Minibinder recognition of the B12-binding domain of methylmalonyl-CoA mutase

The target is the B12-binding domain of methylmalonyl-CoA mutase: MSERIRVVVAKPGLDGHDRGAKVVARALRDAGMEVVYTGLHQTPEQIVETTIQEDADAVGLSVLSGAHMTLFTRVVELLRERGAEDVVVFGGGIIPTHDFAPLAELGVAKVFTPGATTTEIVDWVRQHVATQPVQSGPV

The starting binder is: PSLLELVERIRAAGSPEEKSDIFVEFKKELERQRNSPEVKEFIRENFEILRRVFSGRPSIGYYDALDEIDYLEERFLNQ

All structures and effects described here are computed rather than measured, and real binding may differ.

The first variant is P16W+S59N+L66E. Binder Pro16 rests on target Pro114 and Gly115, Ser59 hydrogen-bonds to the backbone of that proline, and Leu66 grazes target Arg19. Predicted binding is reduced relative to the starting design. The model finds no reliable placement; larger residues may crowd the target loop, or a charge at 66 may disturb the binder's helix.

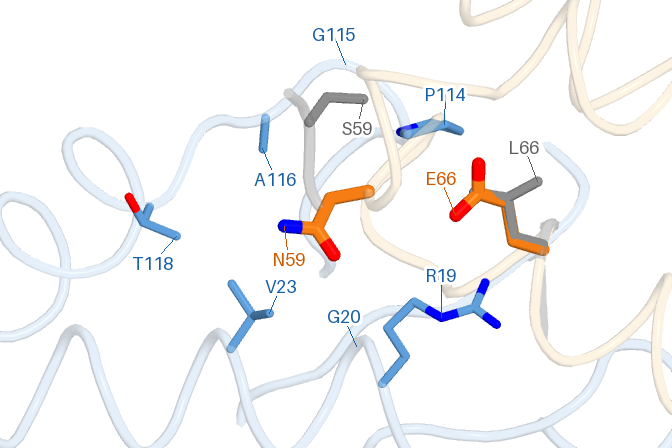
S59N and L66E overlaid on the earlier pose near target Arg19 and Pro114, with old side chains gray, new ones orange and target residues blue. Throughout, dashed lines are the polar contacts of just the one model drawn; the discussion ignores those that don't recur across predictions.

In K27I+D70E, binder Lys27 gives up hydrogen bonds to target Ser65, while Asp70, paired with target Arg19 and touching His17, is lengthened. Predicted binding is essentially unchanged, and the starting sequence remains the working design. Glu70 preserves both contacts and Ile27 only brushes Ser65, suggesting that the lysine's bonds are dispensable.

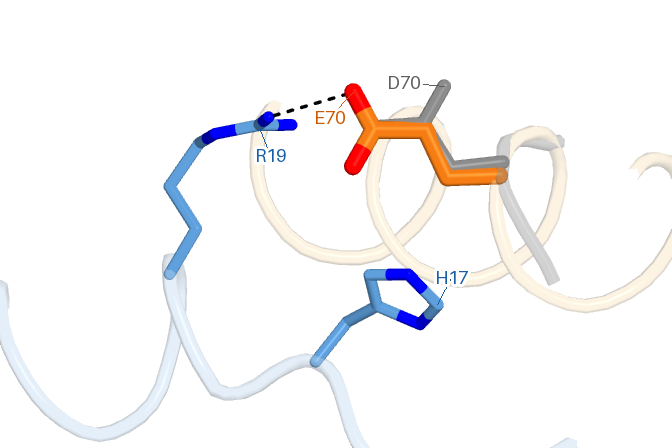
D70E beside target His17 and Arg19.

R44E+S59N+L66E repeats the mutations near target Pro114 and Arg19 and reverses the charge of binder Arg44, which has no stable target contact. The predicted effect is strongly negative. Again the pose is uncertain, casting suspicion on the shared pair without separating its members.

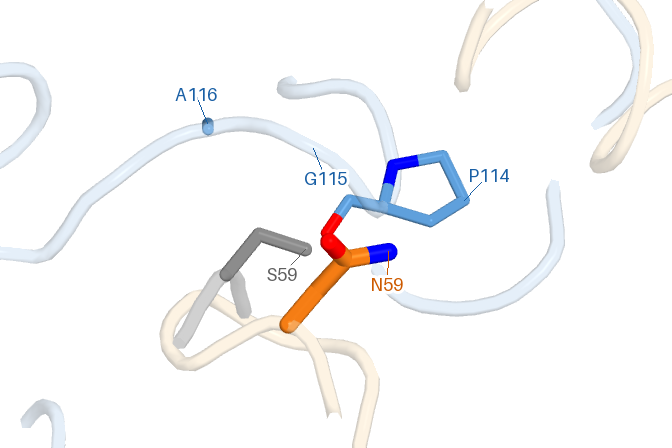
S59N beside target Pro114, Gly115 and Ala116.

S20L+R57S+L66Q alters binder Ser20, which lies against target Pro114, and Arg57 and Leu66, which skim target Gly115 and Arg19. This variant underperforms badly in silico, with no dependable binding mode. Every polar replacement of Leu66 accompanies such a loss, so it may support the binder's fold, although it is never mutated alone.

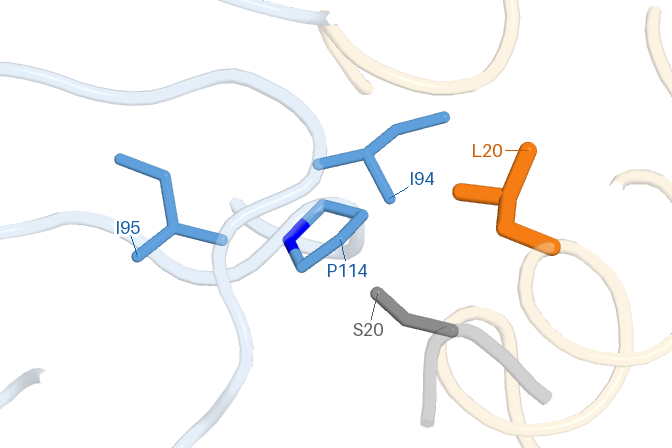
S20L near target Ile94, Ile95 and Pro114.

S59G+Y63I+Y71R removes the binder serine bonded to target Pro114 and two tyrosines: Tyr63 on target Arg19 and Val23, and Tyr71 on target Asp15 and Leu64. Predicted binding is improved, and this becomes the working design. Ile63 keeps the tyrosine's partners, Arg71 lies against target His17, and Gly59 makes only light contact. A flexible glycine and a compact isoleucine may let the helix seat better, but their contributions cannot be separated.

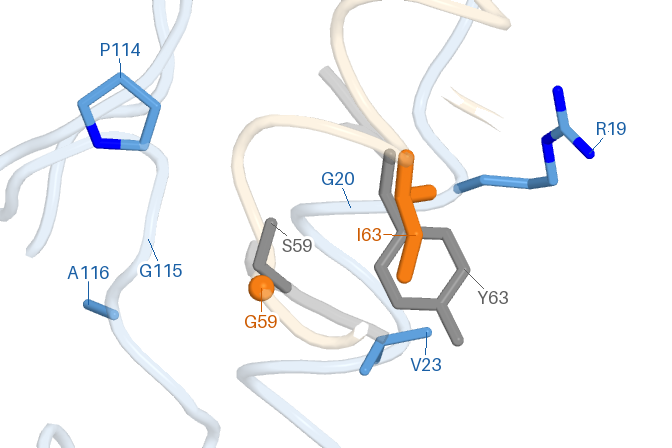
Y63I and S59G with target Arg19, Val23 and Pro114.

S20V+V24I changes binder Ser20, on target Pro114, and binder Val24, which hardly reaches target Ile94 and Pro96. The pair is predicted to stabilize the complex and is carried forward. Val20 now spans target Ile94 and Pro114, while Ile24 meets Ile94, Ile95 and Pro96. The added carbon probably buries more of this nonpolar loop surface.

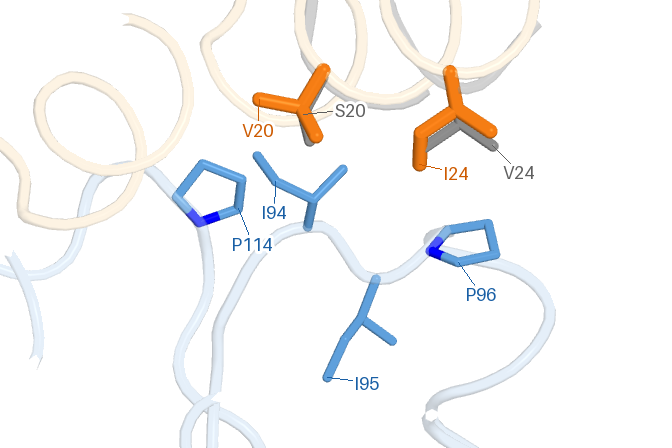
V24I and S20V against target Ile94, Ile95, Pro96 and Pro114.

E17T+D21H replaces two binder carboxylates: Glu17 hydrogen-bonds to target Thr113, and Asp21 to both the backbone and side chain of target Thr97. Predicted binding falls sharply. Thr17 loses its bond, and His21 retains only the one to the side chain. Threonine is probably too short, and histidine less able to accept two bonds at once.

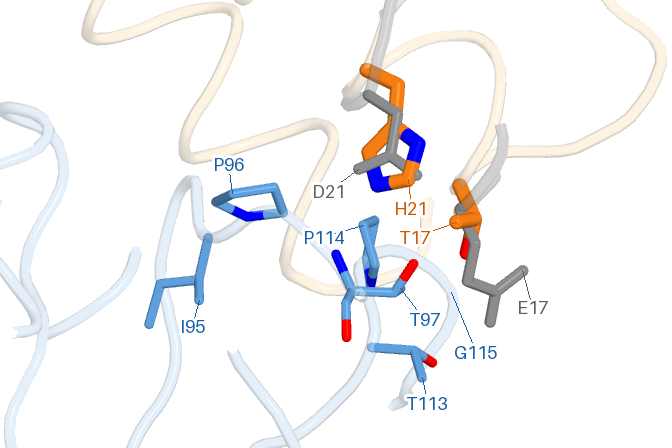
E17T and D21H near target Thr97, Thr113 and Pro114.

G61L+E68F puts large hydrophobes at binder Gly61, whose backbone bonds to target Pro114, and Glu68, which contacts target Leu64. The predicted effect is markedly negative. Leu61 keeps the bond but presses on the proline, and Phe68 finds no new partner. Binder Val20 loses target Ile94, hinting that the bulk displaces neighboring contacts.

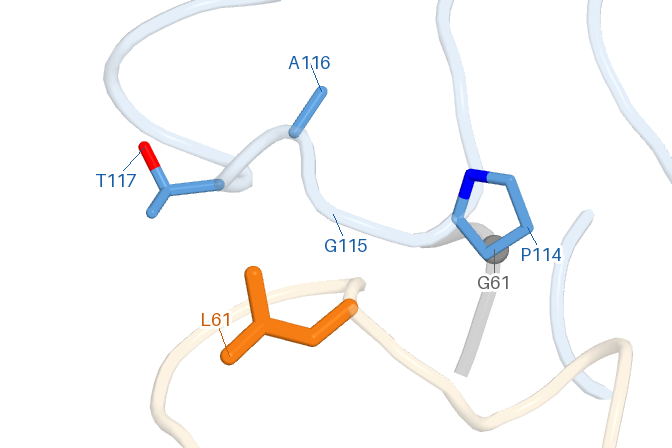
G61L near target Pro114 and Gly115, with the old binder overlaid on the new pose.

I24T+I60E+I63V changes three binder isoleucines. Ile24 covers target residues 94 to 96, Ile60 sits among target Gly20, Val23, Val24 and Ile121, and Ile63 adjoins it on target Arg19, Gly20 and Val23. The variant is predicted to destabilize the complex severely, and no credible pose emerges. Burying a glutamate in a nonpolar pocket is a likely cost, compounded by smaller residues elsewhere.

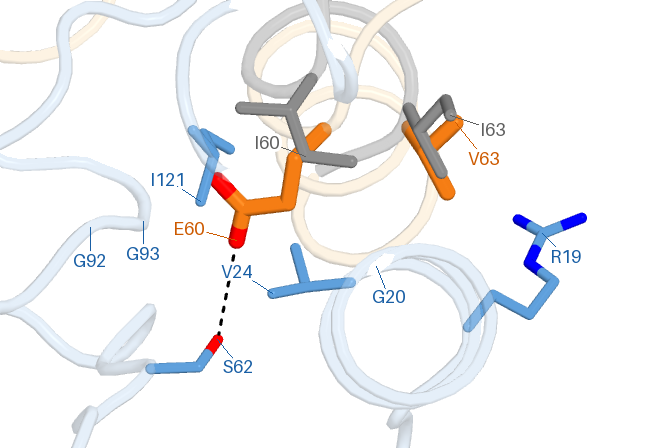
I60E and I63V with target Arg19, Gly20, Val24 and Ile121.

D21S+P58M+D64G alters the binder's bonding partner for target Thr97, a loop proline without lasting contact, and Asp64, which lies on target Leu64 and Ile94. Predicted binding is greatly reduced. Ser21 no longer holds Thr97, while Met58 and Gly64 make only glancing contacts. Lost hydrogen bonds and a glycine that loosens the helix could both contribute.

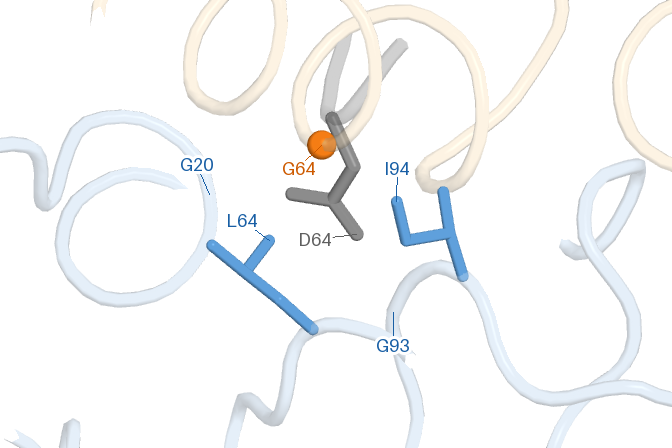
D64G near target Leu64, Gly93 and Ile94.

G61A adds a single methyl group where the binder backbone bonds to target Pro114. On its own, it has a large negative predicted effect. Ala61 contacts the proline, but the backbone bonds from binder positions 60 and 61 to it disappear. As the leucine variant also suggests, there seems to be little room for a side chain.

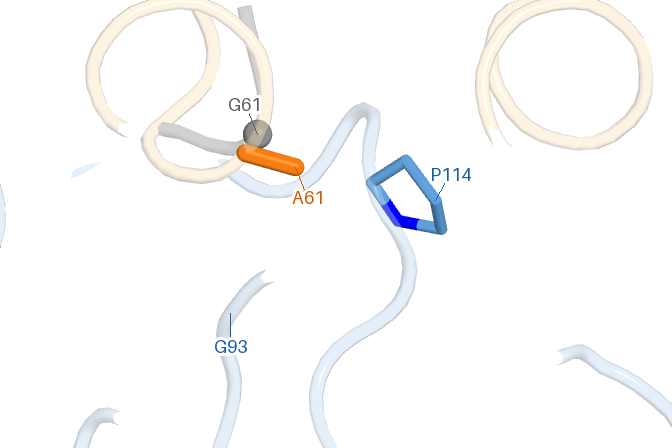
G61A beside target Gly93 and Pro114.

I60Y+E68M mutates the binder's pocket-filling Ile60 and the glutamate on target Leu64. It substantially underperforms the working design in silico. Tyr60 reaches target Phe112 but loses Gly20 and Val23, and binder Pro16 and Glu17 slip off target Pro114. Met68 keeps the existing contact. The ring may be too large to sit without shifting the binder.

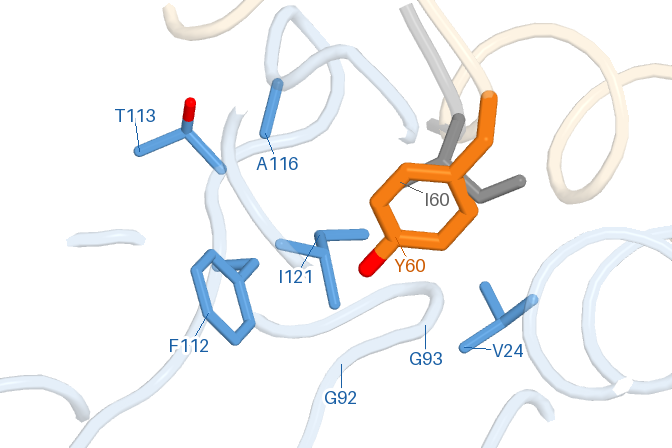
I60Y among target Val24, Phe112, Ala116 and Ile121.

D64N+D67N neutralizes binder Asp64, on target Leu64 and Ile94, and Asp67, which forms a salt bridge with target Arg19 and bonds to its backbone. Predicted binding is much reduced. Asn64 keeps its neighbors, whereas Asn67 offers Arg19 just a neutral hydrogen bond. The lost charge pairing is a plausible cause, though it is not tested separately.

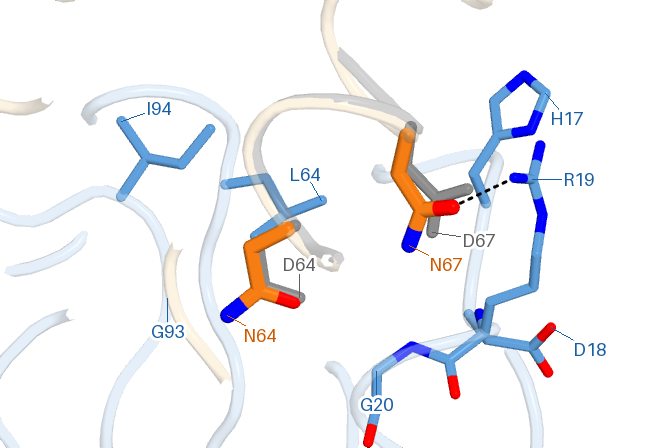
D67N and D64N with target His17, Arg19, Leu64 and Ile94.

R52S+I63Y+E68M changes binder Arg52, which has no regular target partner, Ile63 on target Arg19, Gly20 and Val23, and Glu68 on target Leu64. The predicted effect is strongly negative. Tyr63 loses Gly20, but the contacts otherwise hold and explain little. E68M recurs here, so the restored tyrosine cannot take the blame alone.

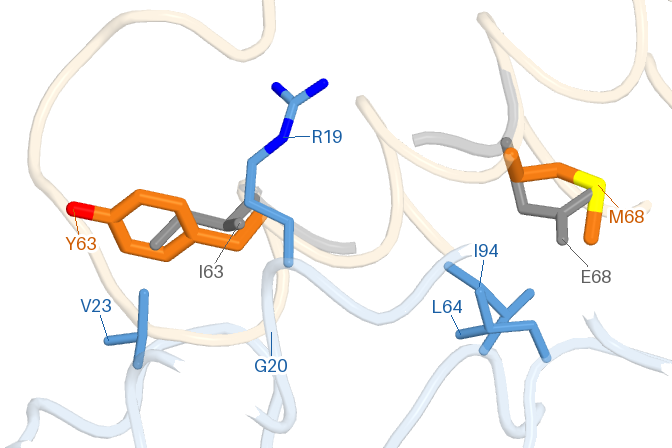
I63Y and E68M with target Arg19, Val23 and Leu64.

P16V+E17H+D70Q replaces binder Pro16 on target Pro114 and Gly115, Glu17 bonded to target Thr113, and Asp70, now only brushing target His17. The combination is predicted to destabilize the complex considerably. Positions 16 and 17 retain only Pro114, while Gln70 settles against the target histidine. Both variants lacking Glu17 lose the Thr113 bond, which suggests that it matters.

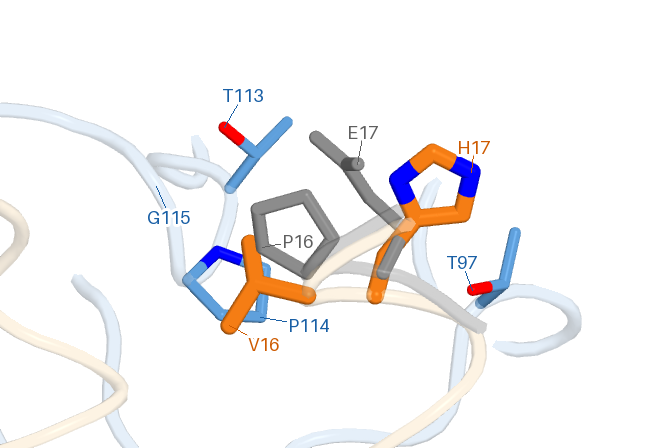
E17H and P16V near target Thr113, Pro114 and Gly115.

I24S+G61A+D64Y changes binder Ile24 on target residues 94 to 96, Gly61 at target Pro114, and Asp64 on target Leu64 and Ile94. Predicted binding drops steeply, and the model cannot place the binder with confidence. G61A is already costly alone; lost nonpolar cover at 24 and bulk at 64 may add to the damage.

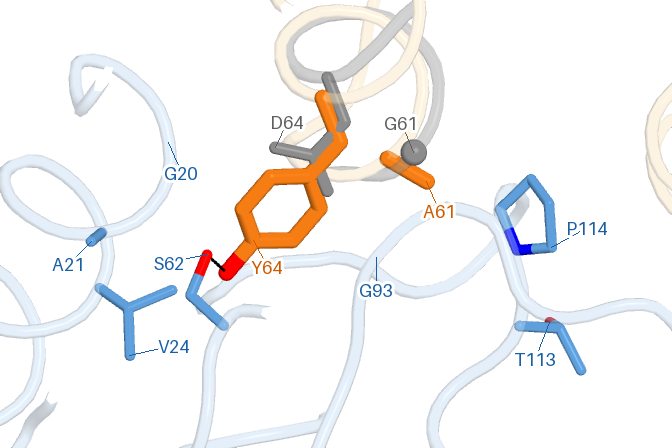
D64Y and G61A near target Gly20, Ser62, Gly93 and Pro114.

I60V trims one carbon from the binder residue lodged among target Gly20, Val23, Val24 and Ile121. It outperforms the working design in silico and is adopted. Val60 loses Val23 and the backbone bond to target Pro114, but keeps the other three side neighbors and its backbone bond to target Ala116. Fewer contacts do not explain a gain; perhaps valine fits with less strain.

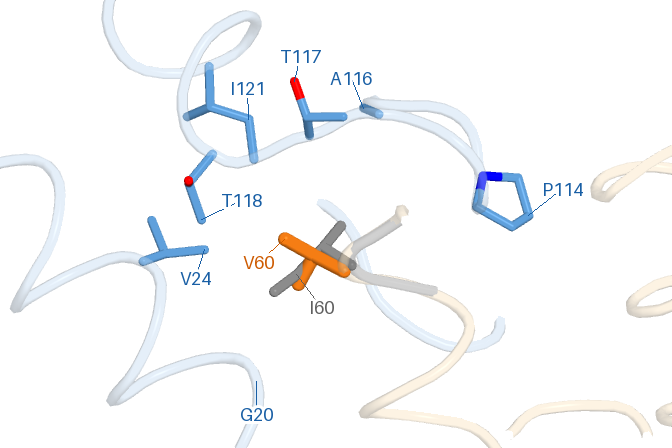
I60V among target Gly20, Val24, Ala116 and Ile121.

The best design carries S20V+V24I+S59G+I60V+Y63I+Y71R, and its predicted binding is far better than that of the start: PSLLELVERIRAAGSPEEKVDIFIEFKKELERQRNSPEVKEFIRENFEILRRVFSGRPGVGYIDALDEIDRLEERFLNQ

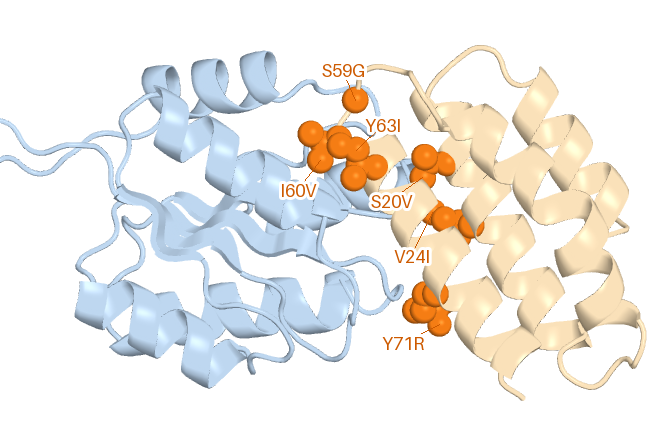
The final complex, with the target pale blue, the binder pale orange and the mutated side chains as orange spheres.

The predictions favor compact, branched hydrophobes on this target: valine at binder position 60 against target Val24 and Ile121, isoleucine at 63 on target Val23, and Val20 and Ile24 over the target's Ile94 loop. Glycine at binder position 61 allows a close backbone approach to target Pro114, and is the best-isolated requirement. Around this core, the favored designs keep binder Glu17 for target Thr113, Asp21 for target Thr97 and Asp67 for target Arg19, while positions 27 and 70 appear more tolerant.

The predictions disfavor a side chain at binder position 61. On the less direct evidence of combined mutations, they also argue against charge or aromatic bulk at 60, small polar residues at 24, polar replacements for Leu66, and loss of the carboxylates at 17, 21, 64, 67 and 68.